The target is the anaerobic ribonucleoside-triphosphate reductase activating protein from Pseudomonadota.

Target sequence: MQKLRYLHEEVVWIEVPGEVSLAYQFTGCPLRCKGCHSADTWKLGTGKQLSPDYFRQRLVQYQNLITCVLFMGGEWQSEQLLPYLRLAQEANLKTCLYTGLEKEEVPTELLPYLDYLKVGPWIAELGGLDNPNTNQRFIDQRTGAVLNHLFY

Starting minibinder: NRFIKMLEFFIEDSDDPAEVFFEGYKGALKMGYPDEIIEEIEEMMRDNGIDPDDADEYVEKNYPRFFRR

All structures and binding effects described here are computed, not measured.

The first trial is Phe66Tyr, in the binder's fourth helix, where the phenylalanine lies against target Ile14 and Glu15. The replacement is predicted to leave binding on par with the starting design. Tyr66 keeps Glu15 but loses Ile14, while binder Arg68 gains a hydrogen bond to target His37. The added hydroxyl seems to bring no net benefit, and Phe66 stays.

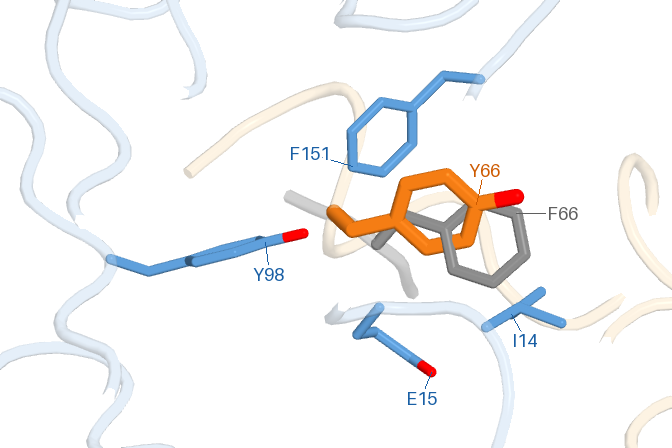
Phe66Tyr, with the old side chain in gray, the new one in orange, and target Ile14, Glu15, Tyr98 and Phe151 in blue. These views use one predicted model apiece and draw its polar contacts as dashes; the text goes by what most predictions agree on, which may be fewer bonds.

Next comes Met6Arg/Arg68Tyr. Met6, in the binder's first helix, touches target Trp13, Val20 and Leu65, while Arg68, in its C-terminal loop, has no steady partner. In silico, the pair looks like an upgrade, and both are carried forward. Arg6 lies along target Leu65 and hydrogen-bonds to its backbone, although binder Arg2 loses its bond to the backbone of target Asn64. Tyr68 packs against target Met72 and Tyr98 and makes a backbone hydrogen bond with target Lys118. Either new anchor could account for the gain.

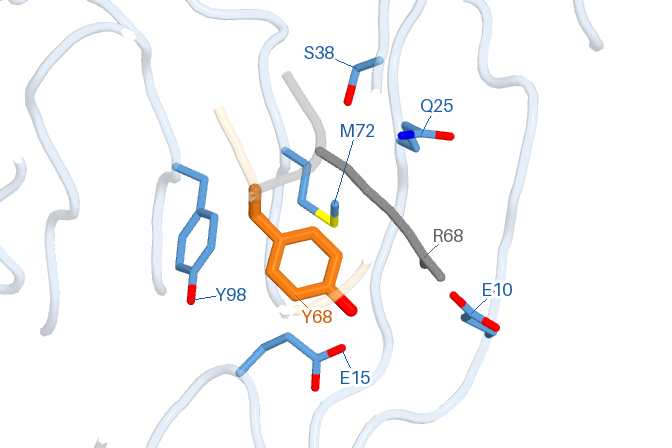
Arg68Tyr, with target residues including Met72 and Tyr98.

Arg65Lys changes a fourth-helix residue that, in the best design so far, only grazes target Glu15. Predicted affinity is maintained. Lys65 forms a salt bridge with target Glu10, so either long, positive side chain appears acceptable beside these carboxylates. Arg65 is retained.

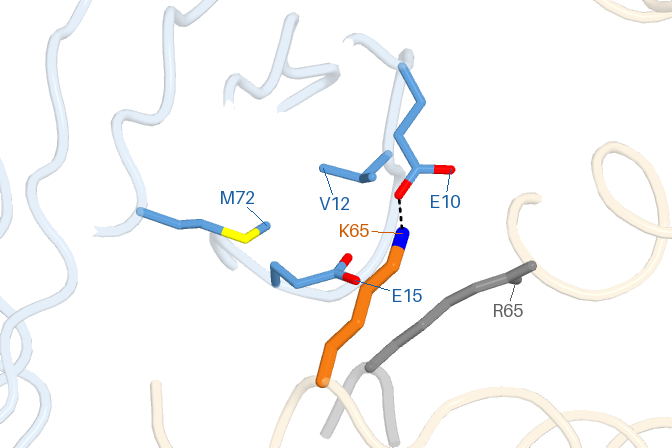
Arg65Lys, with target Glu10, Val12, Glu15 and Met72.

Leu7Val shortens a first-helix side chain resting on target Trp13. For this variant, computed affinity rises relative to the best design so far, and the valine is kept. Val7 still touches Trp13, while binder Asp13 gains a hydrogen bond to target Tyr62 and binder Met31 reaches target Leu150. The smaller side chain may let the helices settle more favorably around the indole ring.

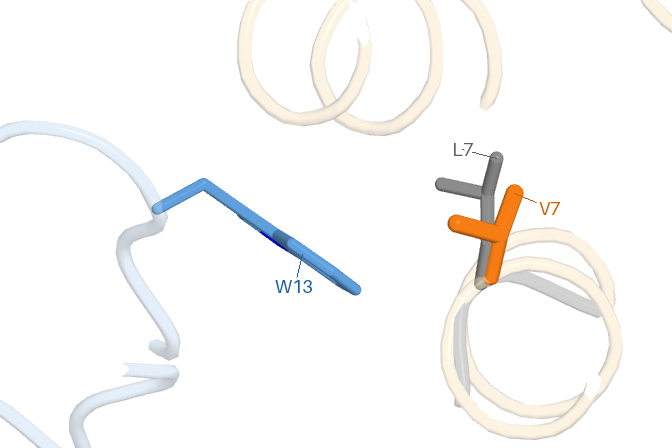
Leu7Val beside target Trp13.

The following trial is Arg65Asn. In the best design so far, this arginine now forms a salt bridge with target Glu10. The replacement is predicted to make the binder far inferior, and Arg65 stays. The variant cannot be placed reliably on the target, so its contacts are unknown. Since lysine is tolerated here, the likely problem is that asparagine lacks the charge and reach to engage the target's glutamates.

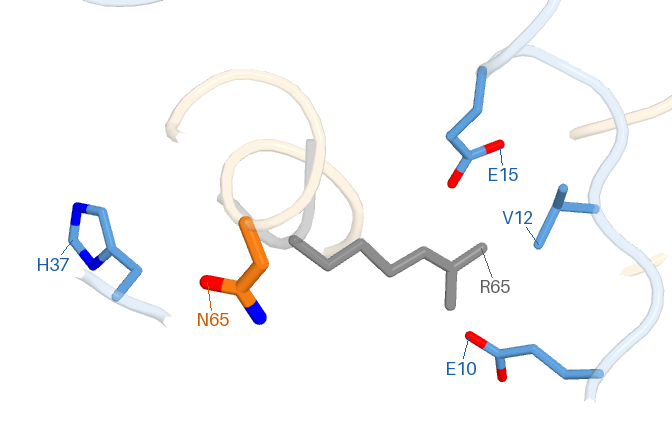
Arg65Asn, with target Glu10, Val12, Glu15 and His37.

Phe9Val/Tyr63Trp alters two binder aromatics: Phe9 in the first helix, against target Tyr62 and Leu65, and Tyr63 in the fourth, against target Ile14. Computationally, this looks like a large downgrade, and neither replacement is kept. No dependable bound arrangement emerges. Valine may leave a hydrophobic patch uncovered, or tryptophan may be too bulky for its site, but the trial cannot separate the two.

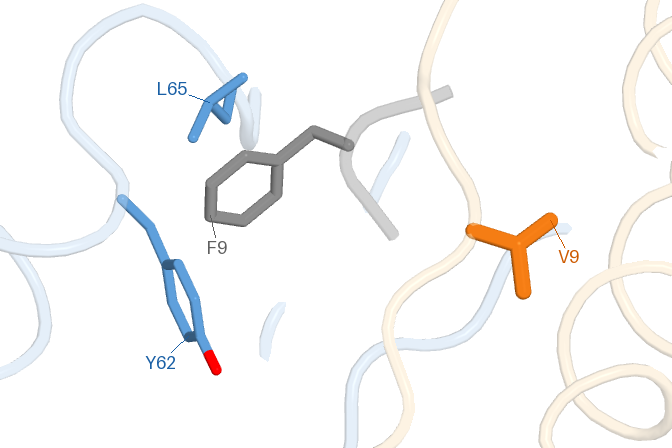
Phe9Val laid onto the earlier design's pose, with target Tyr62 and Leu65.

Tyr63Val puts a small, branched side chain in place of that same ring on target Ile14. With the best design so far as reference, modelled affinity decreases, so Tyr63 remains. Val63 still touches Ile14, and the contacts alone do not explain the loss. Valine offers less surface and is less at home in a helix, either of which could matter.

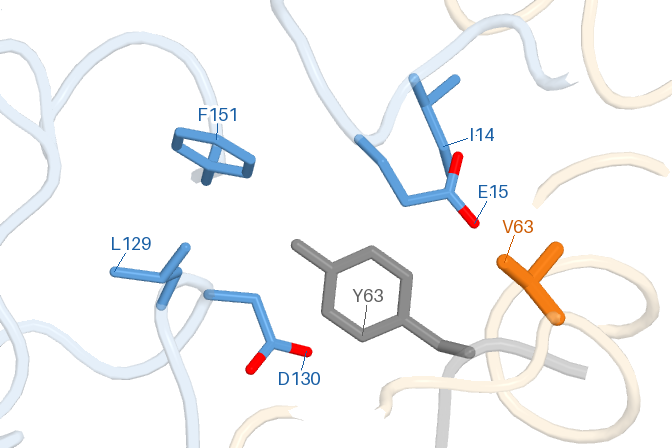
Tyr63Val, with target residues including Ile14, Leu129 and Asp130.

Glu23Thr moves to the binder's second helix. The glutamate lies on target Trp13 and hydrogen-bonds to its backbone, close to the like charge of target Glu15. Predicted affinity rises over the best design so far, and the replacement is adopted. Thr23 gives up the hydrogen bond but packs against both Trp13 and Ile14 of the target. Relief of charge repulsion, together with a methyl group suited to these nonpolar neighbors, probably outweighs the lost bond.

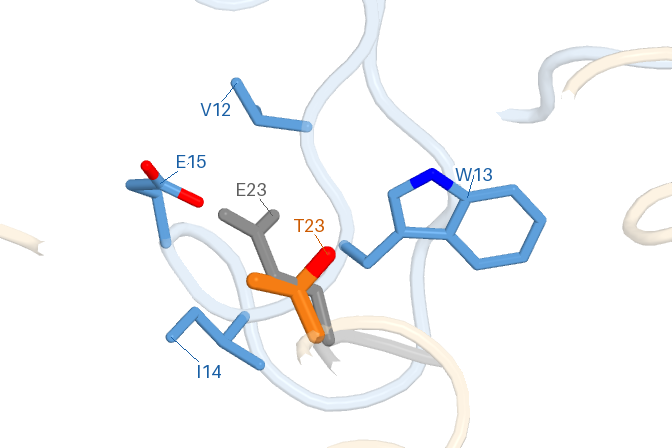
Glu23Thr, with target Val12, Trp13, Ile14 and Glu15.

One residue along, Gly24Ala adds a methyl group where the binder only brushes target Trp13. In modelled binding, this makes the variant superior to the best design so far, and it is carried forward. Ala24 now sits against Trp13, and binder Lys30 gains contact with target Phe151. The methyl plausibly fills a small gap beside the indole, and alanine should also steady the helix.

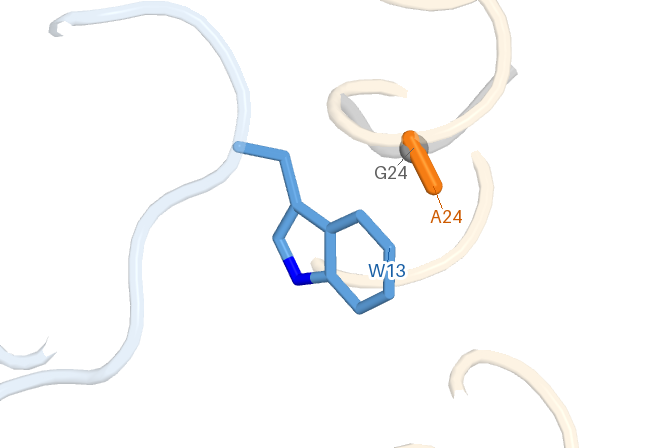
Gly24Ala beside target Trp13.

In Asp13Glu/Asn62His, the binder's first-helix aspartate starts out hydrogen-bonded to target Tyr62, and its fourth-helix asparagine has no lasting target contact. Checked in silico, the pair looks like a wash and is set aside. Binder Glu13 keeps the hydrogen bond and adds packing on the tyrosine, while binder His62 remains unengaged. Binder Arg69 loses its backbone hydrogen bond with target Gln136, so small gains and losses may cancel.

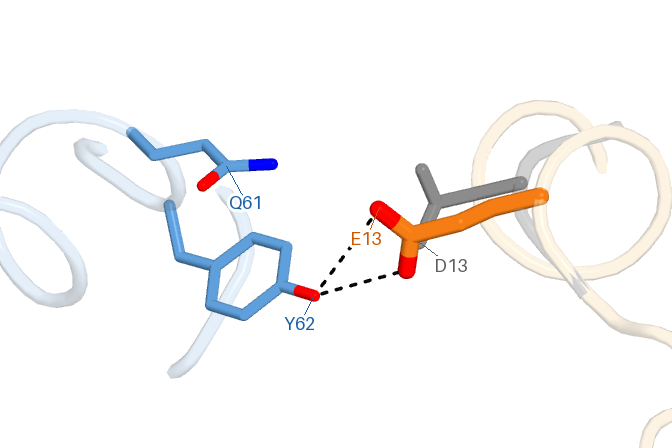
Asp13Glu, with target Gln61 and Tyr62.

Phe66Met exchanges a binder ring, which at this stage rests only on target Glu15, for a flexible chain. Expected affinity is maintained relative to the best design so far. Met66 reaches target Ile14 and Phe151 as well as Glu15, but the wider contact may be offset by the cost of ordering the methionine. As the tyrosine trial also suggests, the position seems to accept several sizable side chains. Phe66 stays.

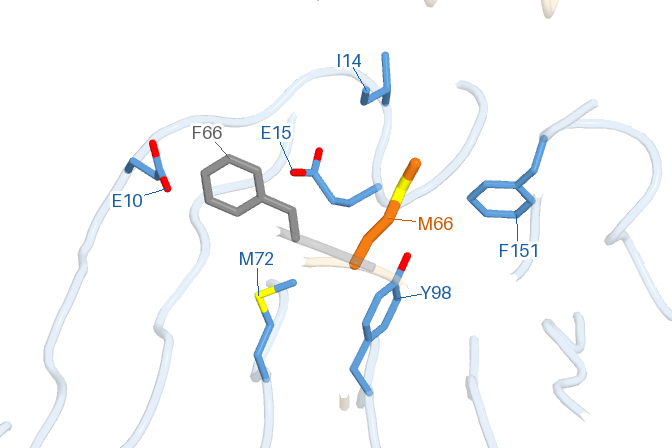
Phe66Met, with target residues including Ile14, Glu15 and Phe151.

Asp13Glu is then tried alone, lengthening the binder side chain that hydrogen-bonds to target Tyr62. Computed affinity stays level with the best design so far. The glutamate again keeps the bond and leans on the ring, suggesting that either carboxylate serves and the extra methylene adds little. The binder keeps Asp13.

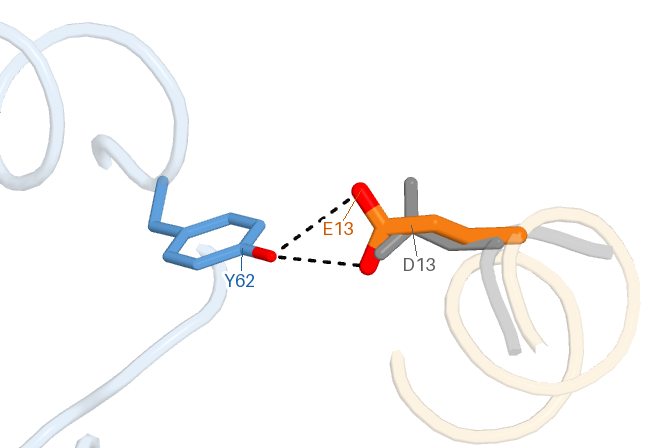
Asp13Glu beside target Tyr62.

Phe3Tyr adds a hydroxyl to a first-helix ring that contacts target Trp13. The predicted binding is on par with the best design so far. Tyr3 holds the same contact, and at the binder's other end Arg69 gains a hydrogen bond to target Thr41. The aromatic ring presumably does the work in both versions, and Phe3 is retained.

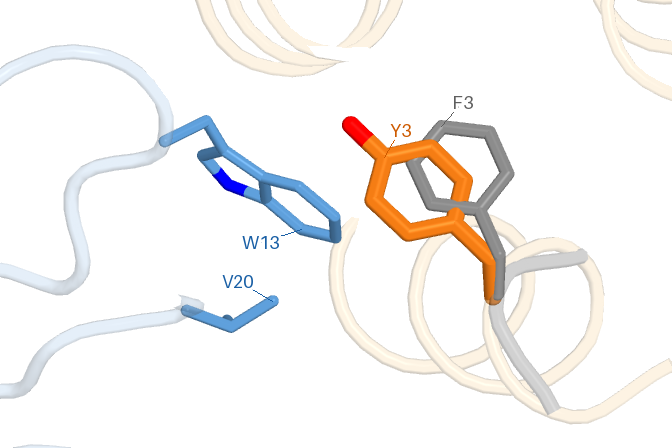
Phe3Tyr, with target Trp13 and Val20.

Phe66Met/Tyr68His changes two residues near the binder's C terminus. Phe66 lies on target Glu15, while Tyr68 by now only skims target Gly128 and Asp130. In the calculations this looks like an even trade, and neither is adopted. Met66 touches target Ile14 and Glu15, and His68 hydrogen-bonds to target His37 and packs against it and Trp122. Binder Arg69 loses its backbone bond with target Gln136. The loop's shifting partners suggest that it has several comparable ways to lie on the target.

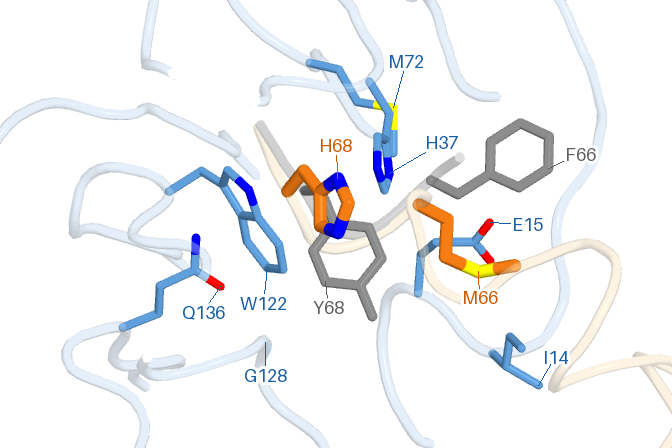
Phe66Met/Tyr68His, with target residues including Ile14, Glu15, His37 and Trp122.

Asn62His on its own changes the fourth-helix position that has no steady target partner. Against the best design so far, predicted affinity is unchanged, and the asparagine stays. The histidine finds no partner either, which probably explains the result. The backbone bond between binder Arg69 and target Gln136 disappears again, apparently at little cost.

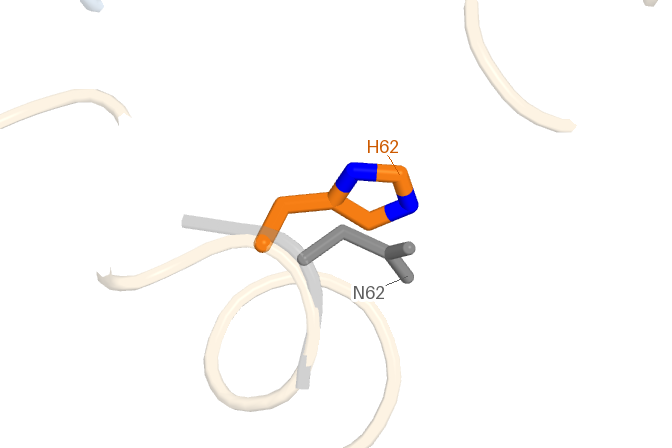
Asn62His, with no target residue near enough to be drawn.

Gly27Ala adds a methyl group in the binder's second helix, where the glycine makes only glancing contact with target Trp13 and Ile14. Modelled affinity stays level with the best design so far, so Gly27 remains. Ala27 packs against Trp13, but binder Met31 loses target Leu150, and one contact may simply be traded for another.

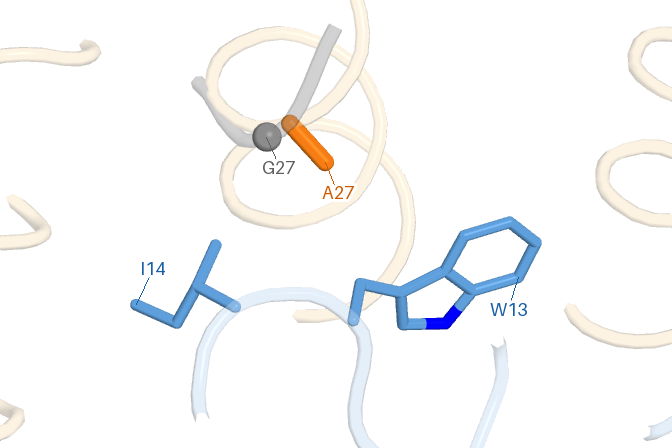
Gly27Ala, with target Trp13 and Ile14.

The best design overall carries Met6Arg/Leu7Val/Glu23Thr/Gly24Ala/Arg68Tyr. It is predicted to bind far better than the starting design, and its interface is modelled with confidence.

Final sequence: NRFIKRVEFFIEDSDDPAEVFFTAYKGALKMGYPDEIIEEIEEMMRDNGIDPDDADEYVEKNYPRFFYR

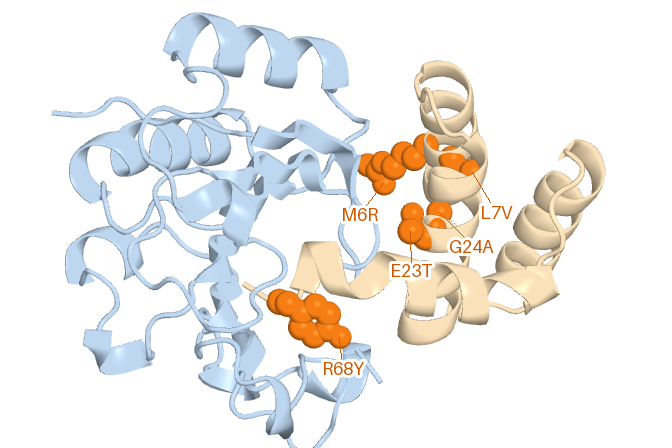
The whole final complex, with the target in pale blue, the binder in pale orange, and side chains that differ from the start as orange spheres.

The predictions favor, above all, a close, largely nonpolar fit around target Trp13. Binder Phe3 and Phe10 supply rings, and Val7, Val20, Thr23 and Ala24 supply compact side chains. Fit seems to count for more than bulk: trimming position 7 and filling position 24 both help, whereas a methyl at 27 makes no difference. Nearby, target Tyr62 and Leu65 are covered by binder Phe9 and Phe10, flanked by hydrogen bonds from Arg6 and from a carboxylate at position 13. Binder Lys30 bonds to the backbone of target Phe151 and Tyr152, and binder Met31 lies on target Pro17, Gly18 and Leu150, though neither position is varied here.

On the binder's fourth helix, the predictions favor a long, positive side chain at 65, even though its salt bridge is absent from the final model, and tyrosine over valine at 63, against target Ile14. Binder position 66 accepts phenylalanine, tyrosine or methionine, and the following loop shows no fixed set of partners. The things to avoid are an acid at binder position 23 near target Glu15, a short neutral residue at 65, and the Phe9Val/Tyr63Trp combination.